# Fitting an antibody Fv to a DUF2007 domain

The surface this antibody covers is a mostly helical patch on a DUF2007 domain-containing protein from an Armatimonadota bacterium. It has a hydrophobic centre and a charged rim, with the acidic C-terminal tail alongside. All structures and outcomes here are computed predictions, and none has been checked in the lab.

Target sequence: MEEDVCGQGENLVVVFRAPDEFTANIVRGLLVGEDIPVVIESRQVAMYDGALTMGEGFWGNLVVPEQYAAAAKEIIRVYQEKQPIEPDD

Starting Fv: VH: QVQLVQSGAEMKKPGASVKVSCKASGYTFTLYIMHWVRQAPGQGLEWMGWILPDYGVTNYAQKFQDWVTMTRDTSINTAYMELRLRSDDTAVYYCARFVKGRGTYFLKDWGQGTLVTVSS VL: DIQMTQSPSFLSASVGDRVTITCRASQGISNNLAWYQQKPGKAPKLLIYAASKLHRGVPSRFGGSGSGTEFTLTISSLQPEDFATYYCQQTKSDPLTFGPGTKVEIK

Predicted structure:
Amino acid sequence: MEEDVCGQGENLVVVFRAPDEFTANIVRGLLVGEDIPVVIESRQVAMYDGALTMGEGFWGNLVVPEQYAAAAKEIIRVYQEKQPIEPDD
Amino acid sequence: QVQLVQSGAEMKKPGASVKVSCKASGYTFTLYIMHWVRQAPGQGLEWMGWILPDYGVTNYAQKFQDWVTMTRDTSINTAYMELRLRSDDTAVYYCARFVKGRGTYFLKDWGQGTLVTVSS
Amino acid sequence: DIQMTQSPSFLSASVGDRVTITCRASQGISNNLAWYQQKPGKAPKLLIYAASKLHRGVPSRFGGSGSGTEFTLTISSLQPEDFATYYCQQTKSDPLTFGPGTKVEIK
Repeated sequence: MEEDVCGQGENLVVVFRAPDEFTANIVRGLLVGEDIPVVIESRQVAMYDGALTMGEGFWGNLVVPEQYAAAAKEIIRVYQEKQPIEPDD
Repeated sequence: QVQLVQSGAEMKKPGASVKVSCKASGYTFTLYIMHWVRQAPGQGLEWMGWILPDYGVTNYAQKFQDWVTMTRDTSINTAYMELRLRSDDTAVYYCARFVKGRGTYFLKDWGQGTLVTVSS
Repeated sequence: DIQMTQSPSFLSASVGDRVTITCRASQGISNNLAWYQQKPGKAPKLLIYAASKLHRGVPSRFGGSGSGTEFTLTISSLQPEDFATYYCQQTKSDPLTFGPGTKVEIK
């Protein structure tokens, strides 16, 4: 798990709820490529004892400092618009 | 109809680099993660990393982090894996397309493999 | 990292036999498991994804089962063309890890 942006003294906001680890890493790469500090919070939700089923369709959150939230959401929106709309195999 | 066609076999010395290509057809190249997997002679499969071609985002196995570079050229639907070679890097190198179905991922389409032989 | 093991490492069986190959993960992976067939000199070929779903075009004699940490691949009636090495792979998280493989030879 990657560490958060400790010591920044700012509010962290969720900008993306990743359905799986691979999507989380893609989105993190996009944000890092635009110099947006980002942290993945994967174990805080998915590792609740006896409630692993509560994380269905949800793997983890990507969070950024509030000042970057609008830019991050726009980058993510553009990425999501490109994704194929295909049924399961 | 999906095809992944890789470049031909290479013979190299330790310390040289090799750049293996993987040309894709039959699907929208930019929208699917491409993985690289290798197999040493008589051995099992070893994951090296992946690239998403549309954005060039990569994720490398820690073992290869300082040795491999994965790139692509979206104008010719081609992914590349470049590796700085050591004596134990003799293997067949595969590209494989990562697809999601029924909530899980899998390597659906594989290239034919590229043998890289490292000899001193 | 999630370690994957397989058993047996090698088996020899007759045409028509039922064959079972076991794959075990070092931690829970739910149904994030795929099975691949590899013939000598060829790339791996997808057989099963999501632990139990047959990929299109795979003969119905192949079946998969399991969830969590223990999974099986079954060939209900072994055919001569099933001579190959079989690999499981967890697809829950990076690094994607494969089992060491099970080589199947036909008597």

Numbering is sequential along each chain. Antibody residues are marked heavy or light, and all others belong to the target. At the start, the Fv covers target F22, I26 and L30, forms salt bridges with D20 and K82, and meets the tail at E86 and D89. Each round is built on and compared with the template, meaning the best design so far.

## The helical patch and its edges

Round 1, heavy Y55->F + light Y49->F, ranks worse. Each mutation removes a hydroxyl. Heavy F55, in CDR-H2, stays against L30 but loses Y79 and the hydrogen bond to K82. Light F49, in the framework, still lies against D89 but cannot hydrogen-bond to its backbone. Either change could be responsible.

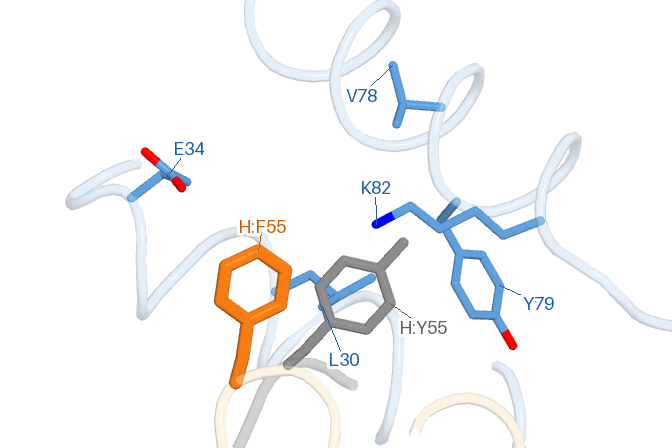
Heavy Y55->F, with the old side chain in gray, the new one in orange, and target L30, E34, V78, Y79 and K82 in blue. Here and below, any dashes link polar atoms that lie close in one sampled model; the discussion ignores those that don't recur across predictions.

Round 2 tries heavy I33->T + heavy Y55->Q and comes out about level, so the template stays. Heavy T33, in CDR-H1, still meets I26, while heavy Q55 keeps only L30. Heavy L52 also loses I26, and light D94 loses E21. The tyrosine's contacts with Y79 and K82 therefore look dispensable, at least in this combination.

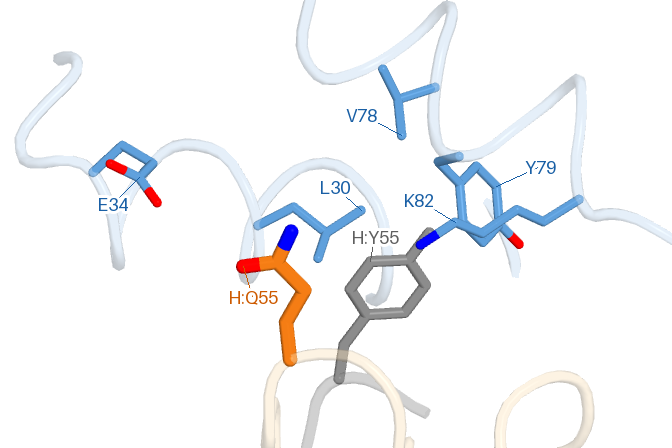
Heavy Y55->Q beside target L30, E34, V78, Y79 and K82.

In round 3, heavy I33->E + heavy Y55->Q + light D94->R comes out far behind in the prediction. Arginine might seem a good answer to the repulsion between light D94 and target E21, but no reliable pose emerges. Placing glutamate where isoleucine lay against hydrophobic I26 is a plausible cause, though the arginine may also contribute.

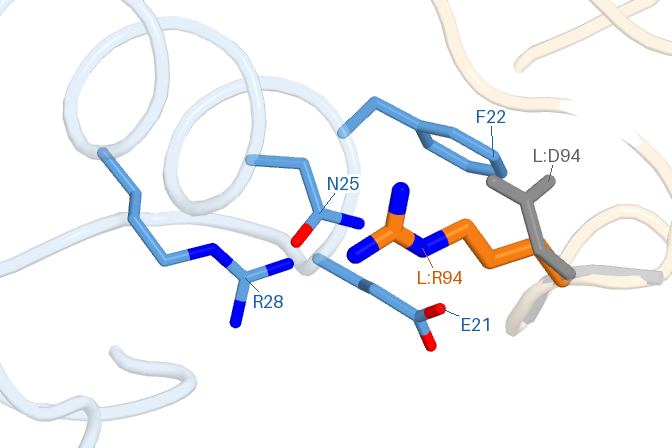
Light D94->R laid onto the earlier design's pose, with target E21, F22, N25 and R28.

## The CDR3 loops, from F22 to the tail

Round 4, heavy G101->F + heavy K108->D + light K92->D, ranks about the same and is not kept. All three positions are peripheral. Heavy F101 grazes E86 and P87 where glycine grazed D89, heavy D108 gives up a faint contact with D89, and light D92 only brushes E21 and F22, as lysine did.

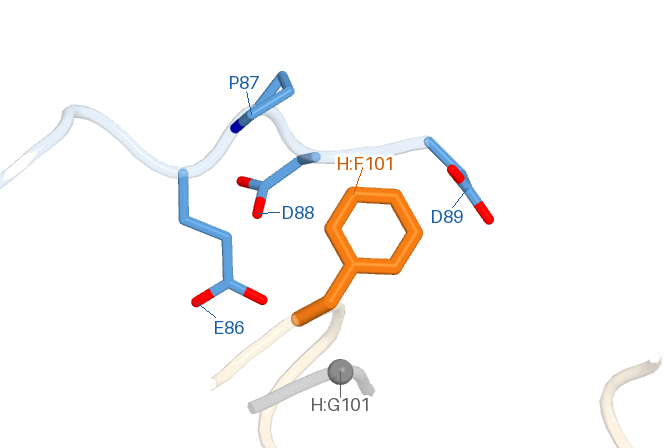
Heavy G101->F near target E86, P87, D88 and D89.

Heavy Y32->Q + heavy Y105->N + light S93->L, in round 5, ranks far worse. The complex cannot be placed with confidence. In the template, heavy Y32 hydrogen-bonds to E86, and heavy Y105 hydrogen-bonds to D20 while lying against D20 and F22. Light S93 hardly reaches the target, so suspicion falls mainly on trading the rings for smaller amides.

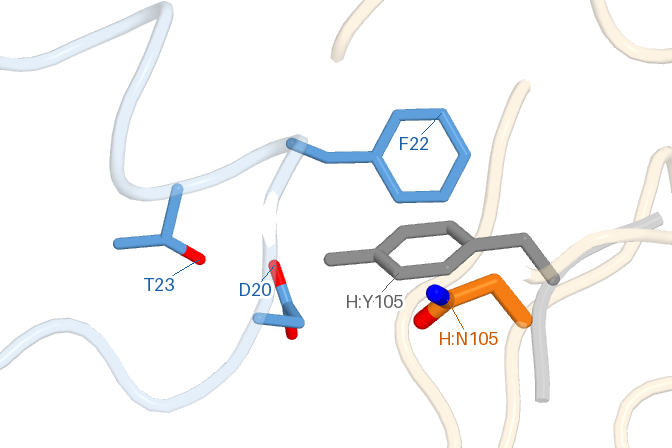
Heavy Y105->N with target D20, F22 and T23.

Round 6 pairs heavy F98->L + light H55->Y and falls far behind. The mutations replace an aromatic partner of F22 and a histidine that hydrogen-bonds to D89. Leucine may fit F22 less well than a flat ring does, but the resulting pose is too uncertain to tell.

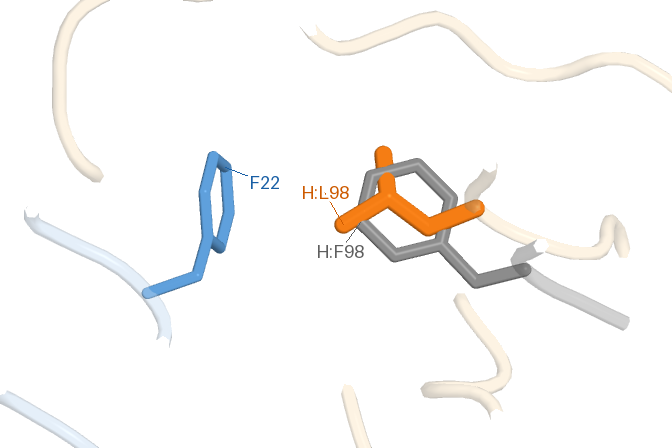
Heavy F98->L next to target F22.

## CDR-H2 and the surrounding loops

With heavy W50->T + heavy V57->Y, round 7 ranks worse. Heavy W50 covers N25 and I26, whereas threonine makes no lasting contact. Heavy V57 fits against G29 and L30, whereas the larger tyrosine only skims N25 and R28. The pose shifts, bringing light R56 onto D89 but separating heavy D54 and heavy Y55 from their bonds to K82. The hydrogen bond from heavy Y105 to D20 also breaks.

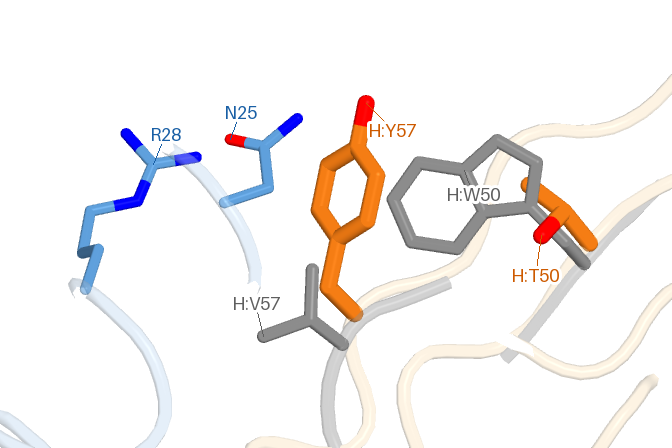
Heavy W50->T + heavy V57->Y with target N25 and R28, the old binder laid onto the new pose.

Round 8, heavy L52->I + heavy G101->R + light Y49->N, comes out behind. Heavy I52 keeps I26, and heavy R101 adds a salt bridge to D88 and hydrogen bonds to the backbone of E86 and P87. However, light N49 lets go of D89, heavy V57 leaves L30, and hydrogen bonds to K82 and E21 disappear. A positive charge suits the acidic tail, but the losses apparently outweigh it.

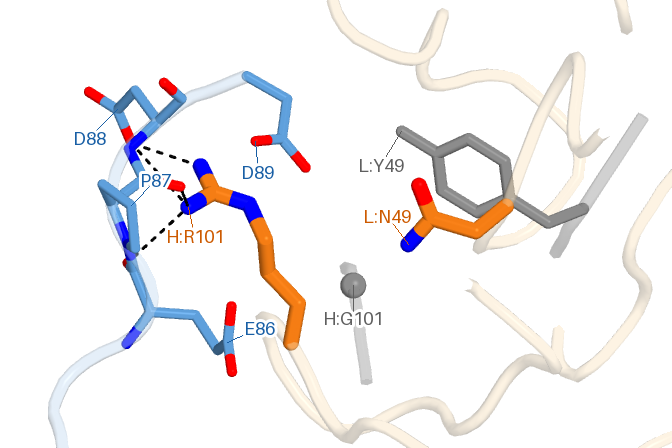
Heavy G101->R + light Y49->N along target E86, P87, D88 and D89.

Round 9 makes heavy Y55->L + heavy F98->E + heavy F106->S and ranks far worse. It removes the rings that lay against L30 and Y79, F22, and D89, respectively, and leaves no dependable pose. A carboxylate facing F22 seems especially unsuitable, since burying an unpaired charge is costly.

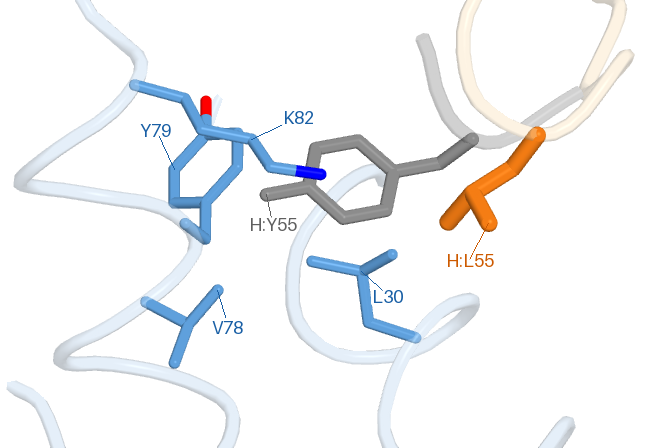
Heavy Y55->L with target L30, V78, Y79 and K82.

In round 10, heavy L52->D + heavy K100->T + light K92->L lands far behind the template. With no trustworthy pose, only the old contacts offer clues. Aspartate replaces a hydrophobic neighbour of I26, and threonine cannot reproduce the salt bridge from heavy K100 to D20. Light K92 has little contact to lose.

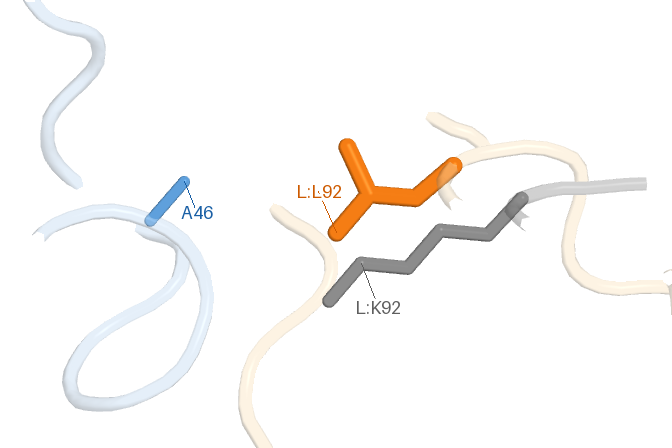
Light K92->L and target A46.

## Around target F22 and I26

Round 11, heavy I33->M alone, leaves the ranking essentially unchanged and is not carried forward. The longer, flexible methionine keeps I26 and also reaches F22, while heavy Y32 picks up P84. Extra contacts do not automatically improve a prediction.

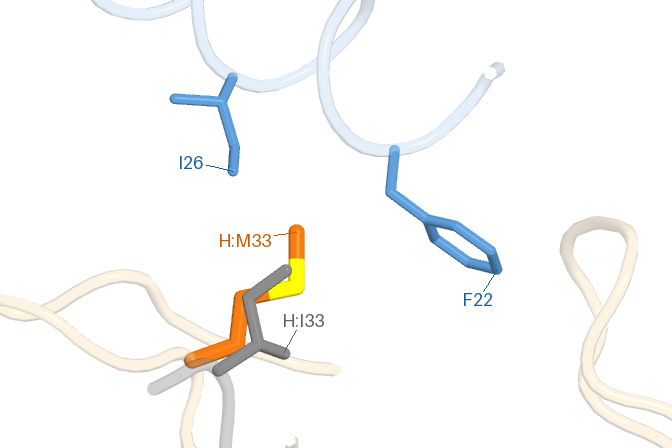
Heavy I33->M beside target F22 and I26.

Heavy F98->W + heavy Y105->K ranks worse in round 12. Both new side chains touch F22, and heavy K105 forms a salt bridge with D20. Yet heavy K100 loses its own bridge to D20, so the new lysine seems merely to displace an existing partner. Heavy L52 also comes off I26, and heavy Y55 loses its hydrogen bond to K82.

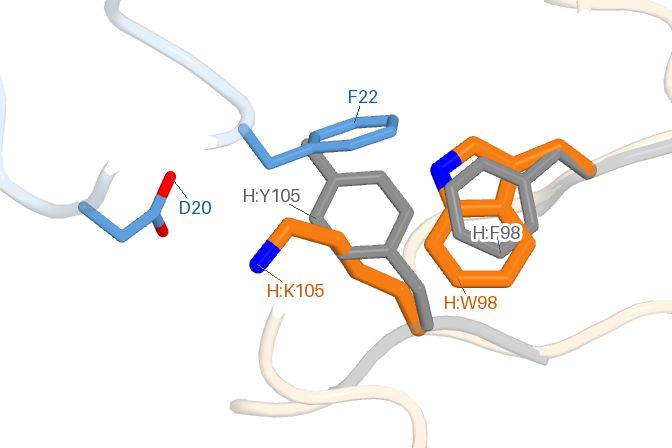
Heavy F98->W + heavy Y105->K with target D20 and F22, the old binder laid onto the new pose.

Round 13 takes heavy W50->T by itself, and it comes out behind. Threonine again fails to replace the broad indole surface over N25 and I26, and the hydrogen bond from heavy Y55 to K82 is lost too. This isolates one part of round 7: removing the tryptophan is enough to lower the ranking.

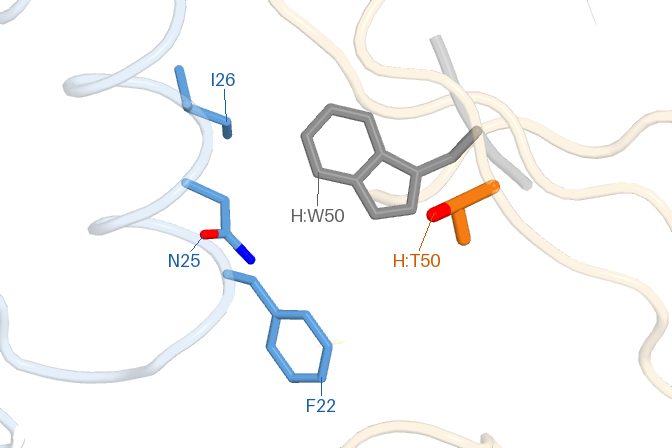
Heavy W50->T with target F22, N25 and I26.

Round 14, heavy I33->L, ranks better and becomes the template. Leucine meets I26 just as isoleucine did, but branches one carbon farther from the backbone. Elsewhere, heavy R102 gains a salt bridge to D88 and light H55 settles against D89, while heavy L52 leaves I26 and light D94 loses its backbone hydrogen bond to E21. A subtly better fit is possible, but the contacts give no clear explanation.

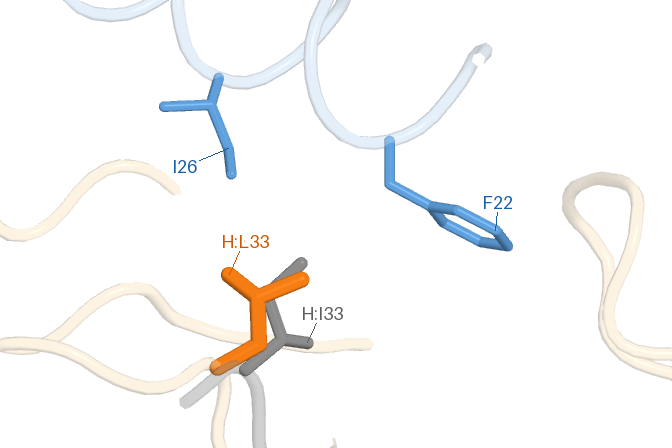
Heavy I33->L beside target F22 and I26.

## The acidic rim and the core it surrounds

In round 15, heavy G101->K + light K92->L + light D94->N comes out ahead, and all three join the template. Where glycine had no stable contact, heavy K101 lies along the tail, with a backbone hydrogen bond to E86 and a salt bridge to D89. Heavy K108 loses its bridge to D89, and light H55 its packing there. Light N94 keeps F22 while removing the negative charge beside E21, and light L92 remains marginal. Better charge matching is a reasonable reading, though no single mutation can take the credit.

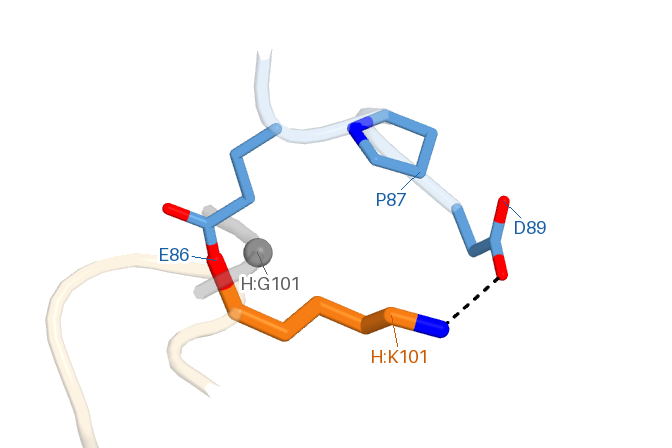
Heavy G101->K with target E86, P87 and D89.

Round 16, heavy L33->W + heavy W50->L + heavy Y105->L, ranks far worse. Heavy W33 spreads from I26 onto F22 and T23, but heavy L50 keeps only I26 and gives up N25. Heavy L105 still touches D20 and F22, without the hydrogen bonds that tyrosine makes to D20 and T23 in this template. The new ring apparently cannot compensate for those removed, and may itself crowd the site.

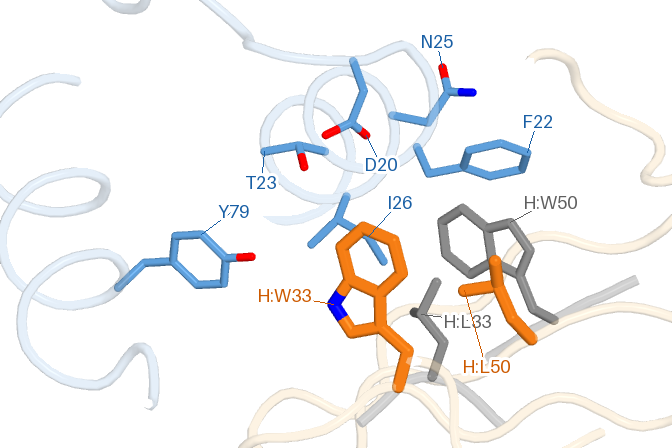
Heavy L33->W + heavy W50->L among target D20, F22, T23, N25, I26 and Y79.

Heavy K108->D + light P95->S puts round 17 ahead in the prediction, and both are kept. Neither position holds a contact with the target before or after. The visible change is at neighbouring light N94, which now rests against E21 and hydrogen-bonds to N25. Replacing proline may let CDR-L3 adjust, although a contribution from heavy D108 cannot be excluded.

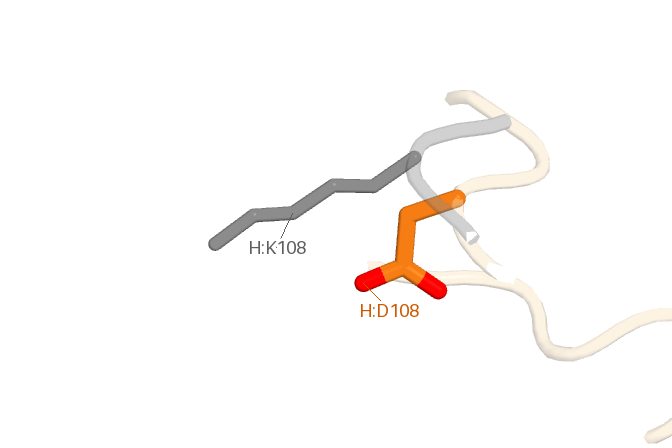
Heavy K108->D, with no target residue close enough to draw.

Round 18, light S93->W, ranks about level, and the template keeps its serine. Tryptophan exchanges glancing contacts with E21 and F22 for packing against target W59, outside the main patch, with no evident benefit.

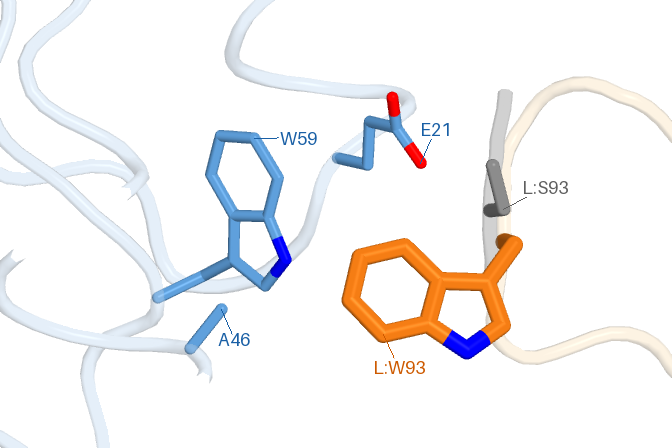
Light S93->W with target E21, A46 and W59.

## The interface as a whole

The best design is the template from round 17, which ranks far better than the start and has a confidently predicted interface. It carries heavy I33->L + heavy G101->K + heavy K108->D + light K92->L + light D94->N + light P95->S.

Final Fv: VH: QVQLVQSGAEMKKPGASVKVSCKASGYTFTLYLMHWVRQAPGQGLEWMGWILPDYGVTNYAQKFQDWVTMTRDTSINTAYMELRLRSDDTAVYYCARFVKKRGTYFLDDWGQGTLVTVSS VL: DIQMTQSPSFLSASVGDRVTITCRASQGISNNLAWYQQKPGKAPKLLIYAASKLHRGVPSRFGGSGSGTEFTLTISSLQPEDFATYYCQQTLSNSLTFGPGTKVEIK

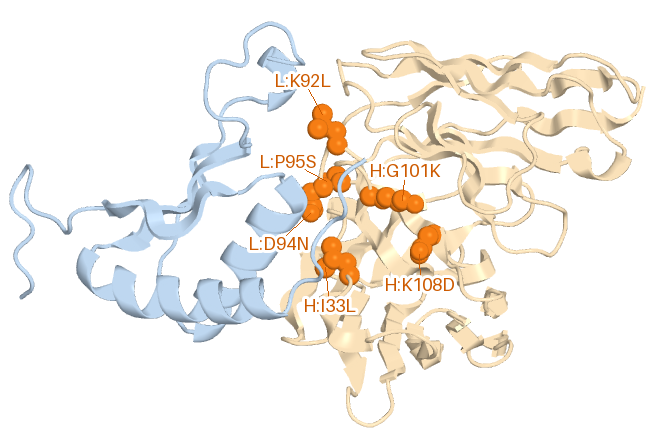
The final complex, with the target in pale blue, the binder in pale orange and side chains that differ from the start as orange spheres.

The predictions favor a hydrophobic, aromatic-rich cover for the central helix. Heavy F98, heavy Y105 and light L96 surround F22, heavy W50 spans N25 and I26, and heavy Y55 and heavy V57 cover L30. Single mutations give the clearest guidance: keep the large ring of heavy W50, and prefer leucine at heavy position 33, against I26.

At the rim, they favor complementary polar groups: heavy K100 and the hydroxyl of heavy Y105 toward D20, heavy D54 toward K82, and neutral light N94 beside E21 and N25. Positive charge near the tail is less certain, because it appears in both a better and a worse combination, and the tail salt bridges are absent from the final interface. There, heavy R102 holds E86 through a backbone hydrogen bond.

The combinations to avoid are those that put acidic side chains against F22 or I26, or replace the rings of heavy F98 and heavy Y105. All of them come out behind in the prediction, even when new contacts appear elsewhere.